Designing a minibinder against a Paenibacillus rhodanese-related sulfurtransferase

The target is a rhodanese-related sulfurtransferase from Paenibacillus.

Target sequence: MFFAYMIAAMLLVYAYRRWVPIHGLKLMKCSELTQAKKDHPNLKVLDVRDVSEYTACHLKESVNISLGRLPFVWDKELSTEDEVIIVTPNRSEGLLAARKLKKVGFKSLFYLTDDCHSCTSSR

Starting binder sequence: NSKEEEIEELASLMEIIAIKMIEQIDEIYEIADDILFFLADMIEEYNNGQGISEKDLERFFNILEELAEKIIQFFEYFIEFEELAEQLEEVKSQ

Folding the sequences together gives this model.
């Protein structure tokens, strides 16, 4: 009984986290990046790939903090007043990064998935 | 009526505890993600010949301790919820 309740509660929360979108998180297209930088002087581009992936290919002027270190070192490069574009390899990791930043007080978050071919030609 | 008021009070308390339990599970999943990605990052650094720093080991064990604390807190809320549910059933059977 007790074990079954624990499993049921865990499954429900897991499903909720996978299906319910994060409030205020918006998908951004690569074509919008240049205009966003002009319109928002506090805009930061955060790349959450690991160091080897970031070194191999990344957007110009992006800040790299791996997803594993993001909860511990975000404040060295970012402020909660910043508008942040989260560059991720996929939607799942983008949601994780957004949850971590939202938890510490970020209000304006976007995510952009990049395979290092589509956005690097965008200025 | 005092019986109906007691039933409503117990139900309200149970709702508050249930919300806290859900919040704890959400935080447990958040910390579990922290553990997985931090461990993956440490393994990558080790495979690249960097070694594992004492600071990284301390952070990792601190995350594990935080996970244990959240799990314990969840069980404490669960026990409290079950106690309230038992009280509610007793009041209803009067």
């Amino acid at each position: 009984m007790f074990f079954a309740y624990m499993i049921a509660a865990m499954l429900l929360v897991y499903a909720y986290r996978r299906w319910v979108p994060i409030h205020g998180l918006k998908l951004m297209k690569c074509s919008e990046l240049t205009q966003a930088k002009k319109d928002h002087p506090n805009l930061k581009v955060l790349d959450v790939r690991d160091v080897s992936e970031y070194t191999a290919c990344h957007l110009k002027e992006s800040v790299n903090i791996s997803l594993g270190r993001l909860p511990f070192v975000w404040d060295k490069e970012l402020s909660t007043e910043d508008e942040v574009i989260i560059v991720t390899p996929n939607r799942s990791e983008g949601l994780l990064a957004a949850r971590k930043l939202k938890k510490v007080g970020f209000k304006s978050l976007f995510y952009l998935t990049d395979d290092c071919h589509s956005c690097t030609s965008s200025r | 009526n005092s019986k109906e008021e007691e039933i409503e009070e117990l139900a309200s308390l149970m709702e508050i505890i249930a919300i806290k339990m859900i919040e704890q599970i959400d935080e447990i999943y958040e910390i579990a993600d922290d553990i997985l990605f931090f461990l993956a990052d440490m393994i990558e650094e080790y495979n690249n010949g960097q070694g594992i720093s004492e600071k990284d080991l301390e952070r990792f064990f601190n995350i594990l301790e935080e996970l244990a604390e959240k799990i314990i807190q969840f069980f404490e809320y669960f026990i409290e919820f079950e106690e309230l549910a038992e009280q509610l059933e007793e009041v209803k059977s009067q």

All structures here are computed models of the binder with its target, and the binding outcomes are predictions drawn from them, not measurements.

The first mutant, I22L+E82A, is predicted to be neutral. In the binder's first helix, Ile22 only grazes the target's Val13, and leucine makes similarly faint contact with Val13 and Ala9. Position 82, in the second helix, has no stable contact as either residue. The starting design remains the best design so far.

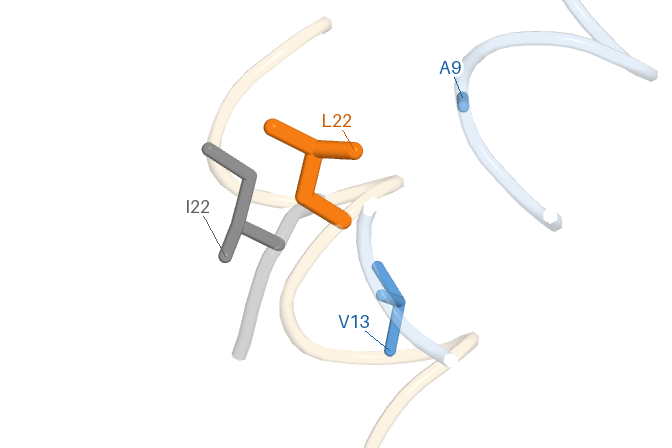
I22L beside the target's Ala9 and Val13, with the old side chain in gray, the new one in orange and target residues in blue. Here and below, any dashes link polar atoms that lie close in one sampled model; the discussion ignores those that don't recur across predictions.

K55E+I63L is predicted to boost binding. Both substitutions are in the second helix, where position 55 stays clear of the target and leucine, like isoleucine, rests against the target's Phe72. Nearby, the binder's Arg59 now reaches Phe72 too. The binder's Glu44 gains a hydrogen bond to the backbone of the target's Ser52, while its Asp34 loses contact with the target's Pro71. A better fit around Phe72 is plausible, but the added negative charge could also help near the target's basic residues. Both substitutions are carried forward.

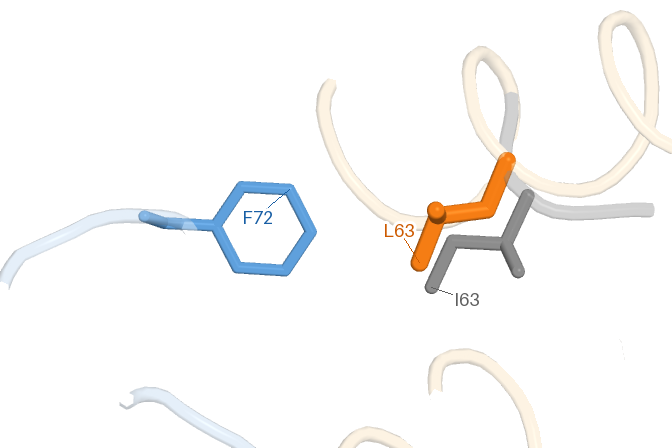
I63L with the target's Phe72.

F37Y+F81H is predicted to be beneficial. The binder's Phe37 lies against the target's Leu67 and Leu96, and tyrosine keeps that aromatic packing while also touching Glu93. His81 meets the target's Phe2 just as phenylalanine did, and the binder's Met21 gains contacts with Phe2 and Met6. Either substitution could be responsible, and both join the best design so far.

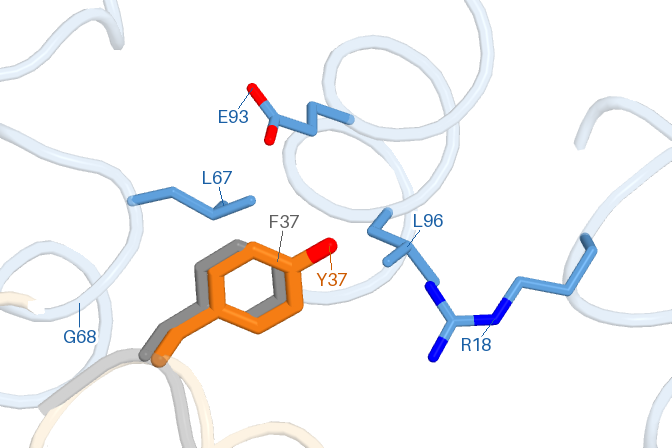
F37Y among the target's Arg18, Leu67, Gly68, Glu93 and Leu96.

D56W+R59L is predicted to diminish binding sharply. The binder's Asp56 forms a salt bridge with the target's Arg69, whereas tryptophan can only lean against it. Leu59 keeps the contact with Phe72 and removes a positive charge near Arg69, which looks helpful on paper. However, the binder's Phe38 loses Arg69, and its Met21 and His81 lose Phe2. Trading a charge pair for bulk may shift the whole binder, so the pair is dropped.

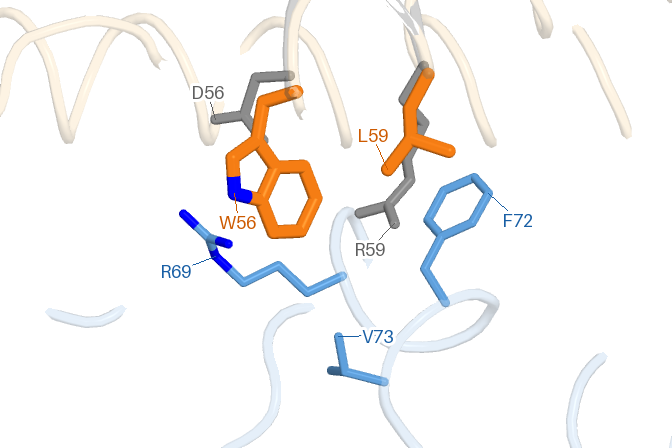
R59L and D56W with the target's Arg69, Phe72 and Val73.

Y37W+F38H is predicted to be strongly deleterious and is discarded. No reliable bound arrangement emerges, so only the old contacts offer clues. The binder's Tyr37 covers the target's Leu67, Glu93 and Leu96, and its Phe38 sits against Arg69 and Phe72. Tryptophan may be too large for the first site, or histidine too polar for the second.

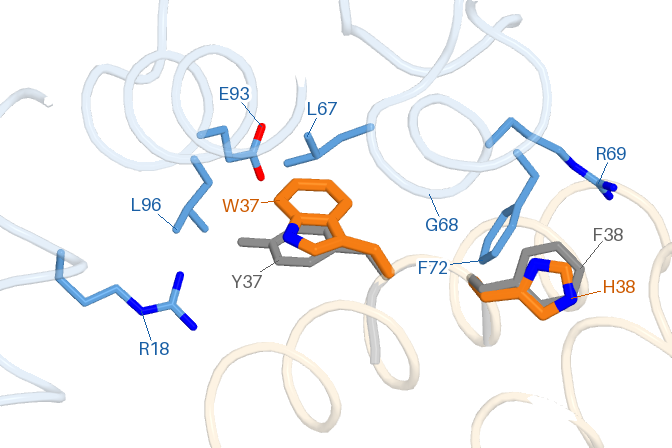
Y37W and F38H laid onto the earlier design's pose, with the target's Arg18, Leu67, Gly68, Arg69, Phe72, Glu93 and Leu96.

With F38T+D41H, predicted binding again falls steeply, and the binder cannot be placed with confidence. Threonine is much smaller and more polar than the Phe38 ring that meets the target's Arg69 and Phe72. The binder's Asp41 hydrogen-bonds to the target's Ser66 and pairs with Arg69, and histidine lacks the negative charge for that salt bridge. Either change could be costly, and neither is kept.

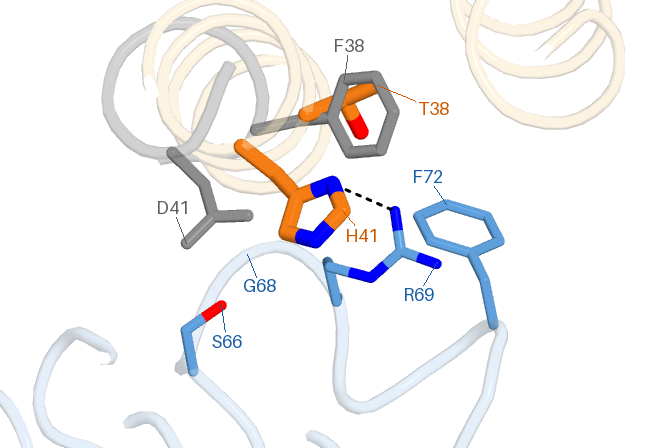
D41H and F38T near the target's Ser66, Gly68, Arg69 and Phe72.

E30L+Y37A is predicted to diminish binding greatly, leaving no trustworthy model of the complex. The binder's Glu30 normally bridges the target's Arg17 and Lys100, which leucine cannot do, and alanine removes the ring that covers Leu67 and Leu96. Charge pairing and hydrophobic packing go together here, so their costs cannot be separated. The mutant is set aside.

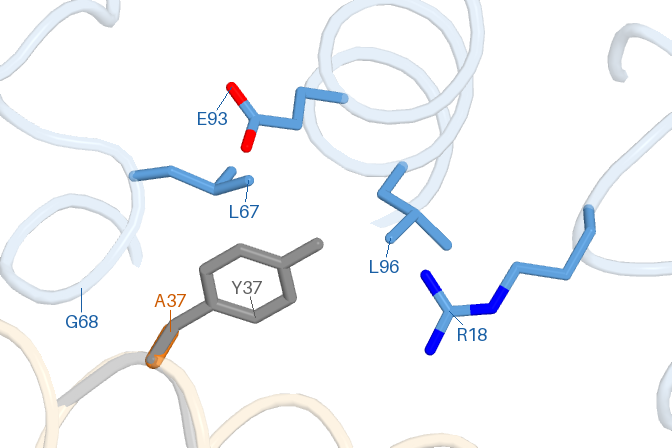
Y37A laid onto the earlier design's pose, with the target's Arg18, Leu67, Gly68, Glu93 and Leu96.

The mutant E27G+E30Q is also predicted to be highly deleterious, and its placement is uncertain. Glutamine has nearly the shape of the binder's Glu30 but no charge to offer the target's Arg17 and Lys100. That suggests the charge matters, although glycine could also weaken the first helix at position 27, which has no lasting target contact. Both glutamates stay.

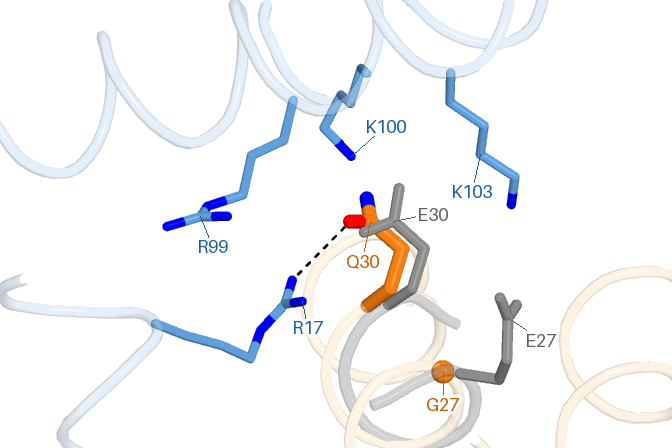
E30Q and E27G with the target's Arg17, Arg99, Lys100 and Lys103.

E45T+F78L is predicted to leave binding about the same. Thr45 gives up the glutamate's salt bridge and only brushes the target's Arg69, while Leu78 takes over the phenylalanine's contact with the target's Phe2. This salt bridge seems dispensable, perhaps because the binder's Asp41 and Asp56 also serve Arg69. The best design so far is unchanged.

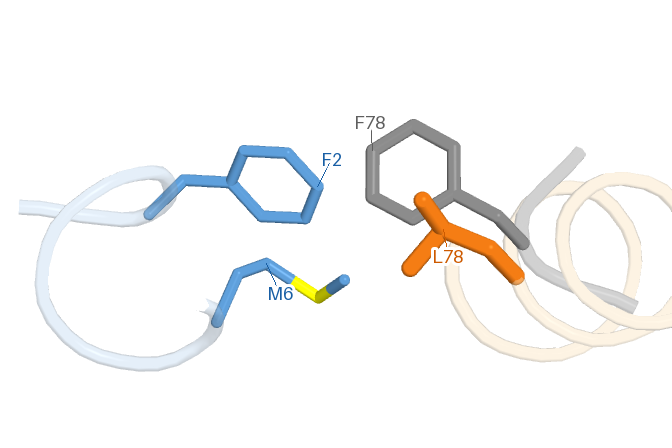
F78L beside the target's Phe2 and Met6.

For I25T+Y37L, the prediction is a large loss of binding, with no dependable docked structure. The binder's Ile25 rests on the target's Met10 and Val13, a greasy helical surface that probably suits threonine poorly. Leu37 remains hydrophobic but lacks the broad, flat ring that spans the target's Leu67, Glu93 and Leu96. Neither substitution is retained.

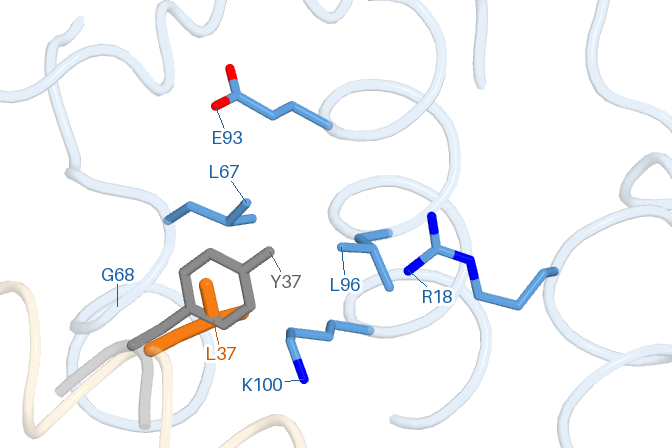
Y37L among the target's Arg18, Leu67, Gly68, Glu93, Leu96 and Lys100.

E44M+F78W is predicted to boost binding. The binder's Glu44 hydrogen-bonds to the target's Ser52 but sits close to the like-charged Asp50. Methionine gives up the hydrogen bond and keeps the Asp50 contact without the repulsion. Meanwhile, Trp78 extends beyond the target's Phe2 to reach Phe3 and Met6. Charge relief and wider hydrophobic coverage are both reasonable explanations, and this mutant becomes the best design so far.

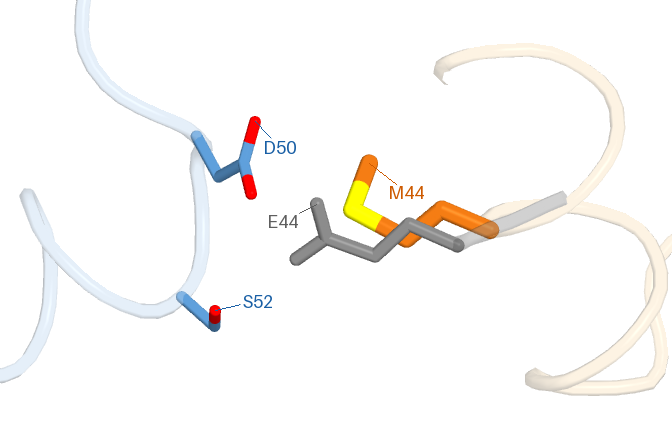
E44M with the target's Asp50 and Ser52.

E30L+E45D is predicted to diminish binding severely and is not kept. Asp45 preserves the salt bridge to the target's Arg69, but Leu30 loses those to Arg17 and Lys100 and touches Lys103 instead. The binder's Tyr37 gains a hydrogen bond to the target's Glu93, yet its Met21 comes away from Phe2 and Met6, and its Trp78 from Phe3. With position 45 still paired, the missing charge at 30 is the likelier cause.

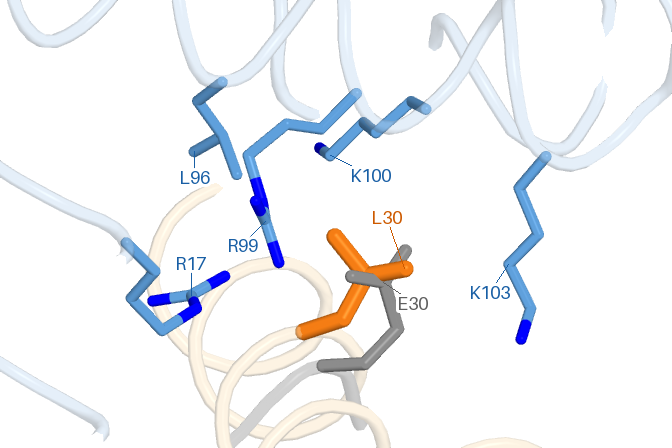
E30L near the target's Arg17, Leu96, Arg99, Lys100 and Lys103.

I22T+E82A is predicted to be strongly deleterious. Thr22 swaps light contacts with the target's Ala9 and Val13 for a hydrogen bond to Tyr5, and Ala82 loses the glutamate's faint touch on Phe2. The binder's Ile25 picks up Ala9, but its Tyr29 loses packing against Met10 and its Asp33 leaves Leu96. E82A was tolerated alongside Leu22 in an earlier background, so suspicion falls on threonine, which may nudge the first helix out of position despite its new hydrogen bond. The mutant is dropped.

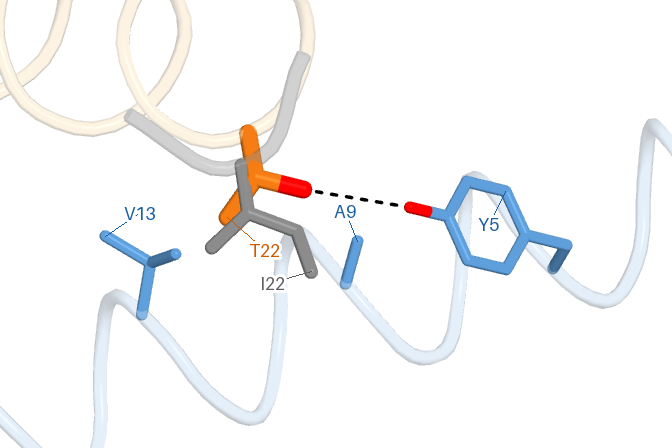
I22T with the target's Tyr5, Ala9 and Val13.

A18Q+Y37F+A40K is predicted to be beneficial. Where the binder's Ala18 makes no stable contact, the longer glutamine reaches the target's Phe2 and Tyr5. Phe37 retains the contacts with Leu67, Glu93 and Leu96, so the tyrosine hydroxyl appears unnecessary. Lys40 comes just within reach of the target's Glu93, without a salt bridge, and the binder's Phe74 gains Met10. Added coverage of the target's N-terminal helix may explain the gain, though no substitution is isolated. All three are carried forward.

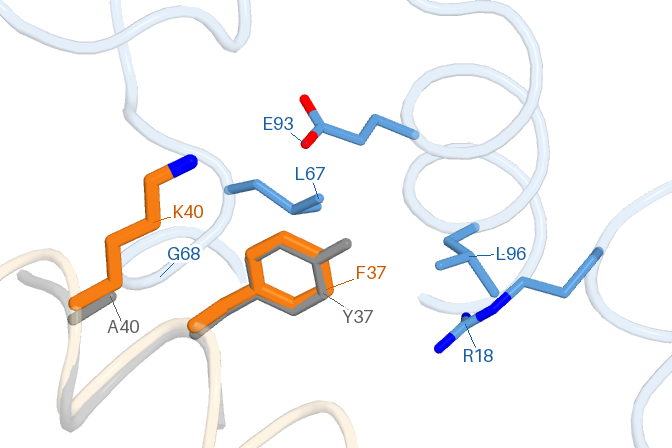
Y37F and A40K with the target's Arg18, Leu67, Gly68, Glu93 and Leu96.

F38L+L39G+E45D is predicted to be neutral. Leu38 keeps the contact with the target's Phe72 and touches Gly68 in place of Arg69, suggesting that this position needs hydrophobic bulk more than a ring. The binder's position 39 stays off the interface, and Asp45 still pairs with Arg69. The best design so far stands, and the tolerance of E45D here further implicates E30L in the earlier loss.

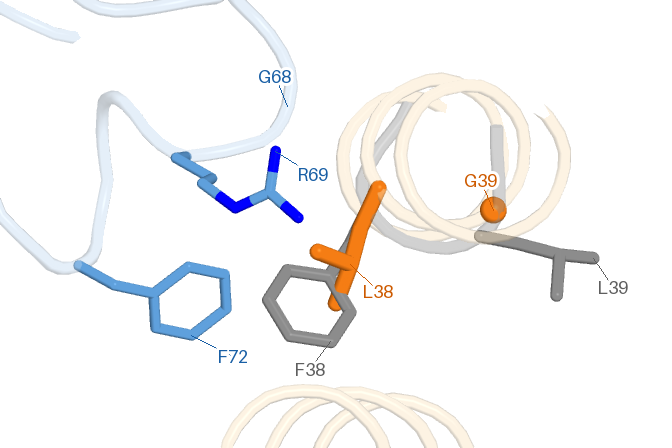
F38L and L39G near the target's Gly68, Arg69 and Phe72.

E27K+R59N is predicted to diminish binding. Position 27 has no persistent target contact as either residue, and Asn59 still meets the target's Phe72 while removing the like charge near Arg69. The contacts do not explain the loss. Lysine may be unwelcome near this basic surface, or asparagine may cover Phe72 less well. Neither is adopted.

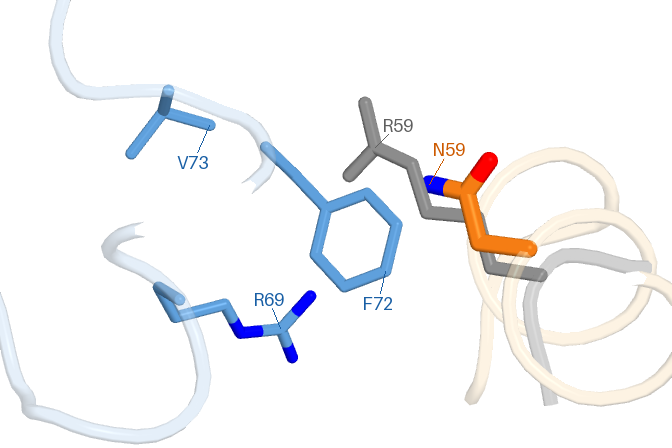
R59N beside the target's Arg69, Phe72 and Val73.

The best design overall is the one produced by A18Q+Y37F+A40K. Relative to the start it carries A18Q+A40K+E44M+K55E+I63L+F78W+F81H, with position 37 back to phenylalanine. It is predicted to bind far better than the starting design, and its interface is modelled with confidence.

Final binder sequence: NSKEEEIEELASLMEIIQIKMIEQIDEIYEIADDILFFLKDMIMEYNNGQGISEEDLERFFNLLEELAEKIIQFFEYWIEHEELAEQLEEVKSQ

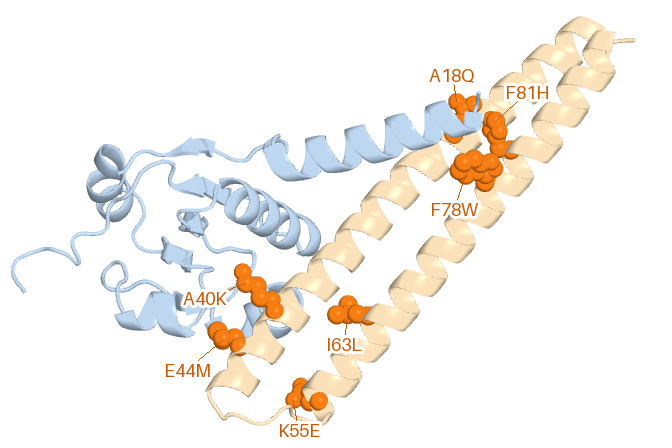
The final complex, with the target in pale blue, the binder in pale orange and side chains that differ from the start as orange spheres.

The predictions favor a binder that combines broad hydrophobic coverage with well-placed acids. Along the target's N-terminal helix, from Phe2 to Arg17, the binder's Met21, Ile25, Tyr29, Phe74 and Trp78 supply the nonpolar surface, with Gln18 and His81 also meeting Phe2. Against the target's Leu67 and Leu96, binder position 37 does best with phenylalanine or tyrosine. The target's Phe72 is well served by phenylalanine or leucine at 38 and leucine at 63.

Among the acids, the predictions favor keeping the binder's Glu30 between the target's Arg17 and Lys100, flanked by Asp26, Asp33 and Asp34, and keeping Asp41 and Asp56 at Arg69. Position 45 is more forgiving, and an uncharged residue at 44 seems to suit the target's Asp50.

The changes to avoid are neutralizing binder position 30, 41 or 56, putting polar residues at 22, 25 or 38, and moving away from a phenylalanine-sized ring at 37. Both mutants that replace Arg59 also fare worse, despite its like-charged neighbor on the target. Because every substitution came with at least one other, these are patterns in the predictions and not isolated effects.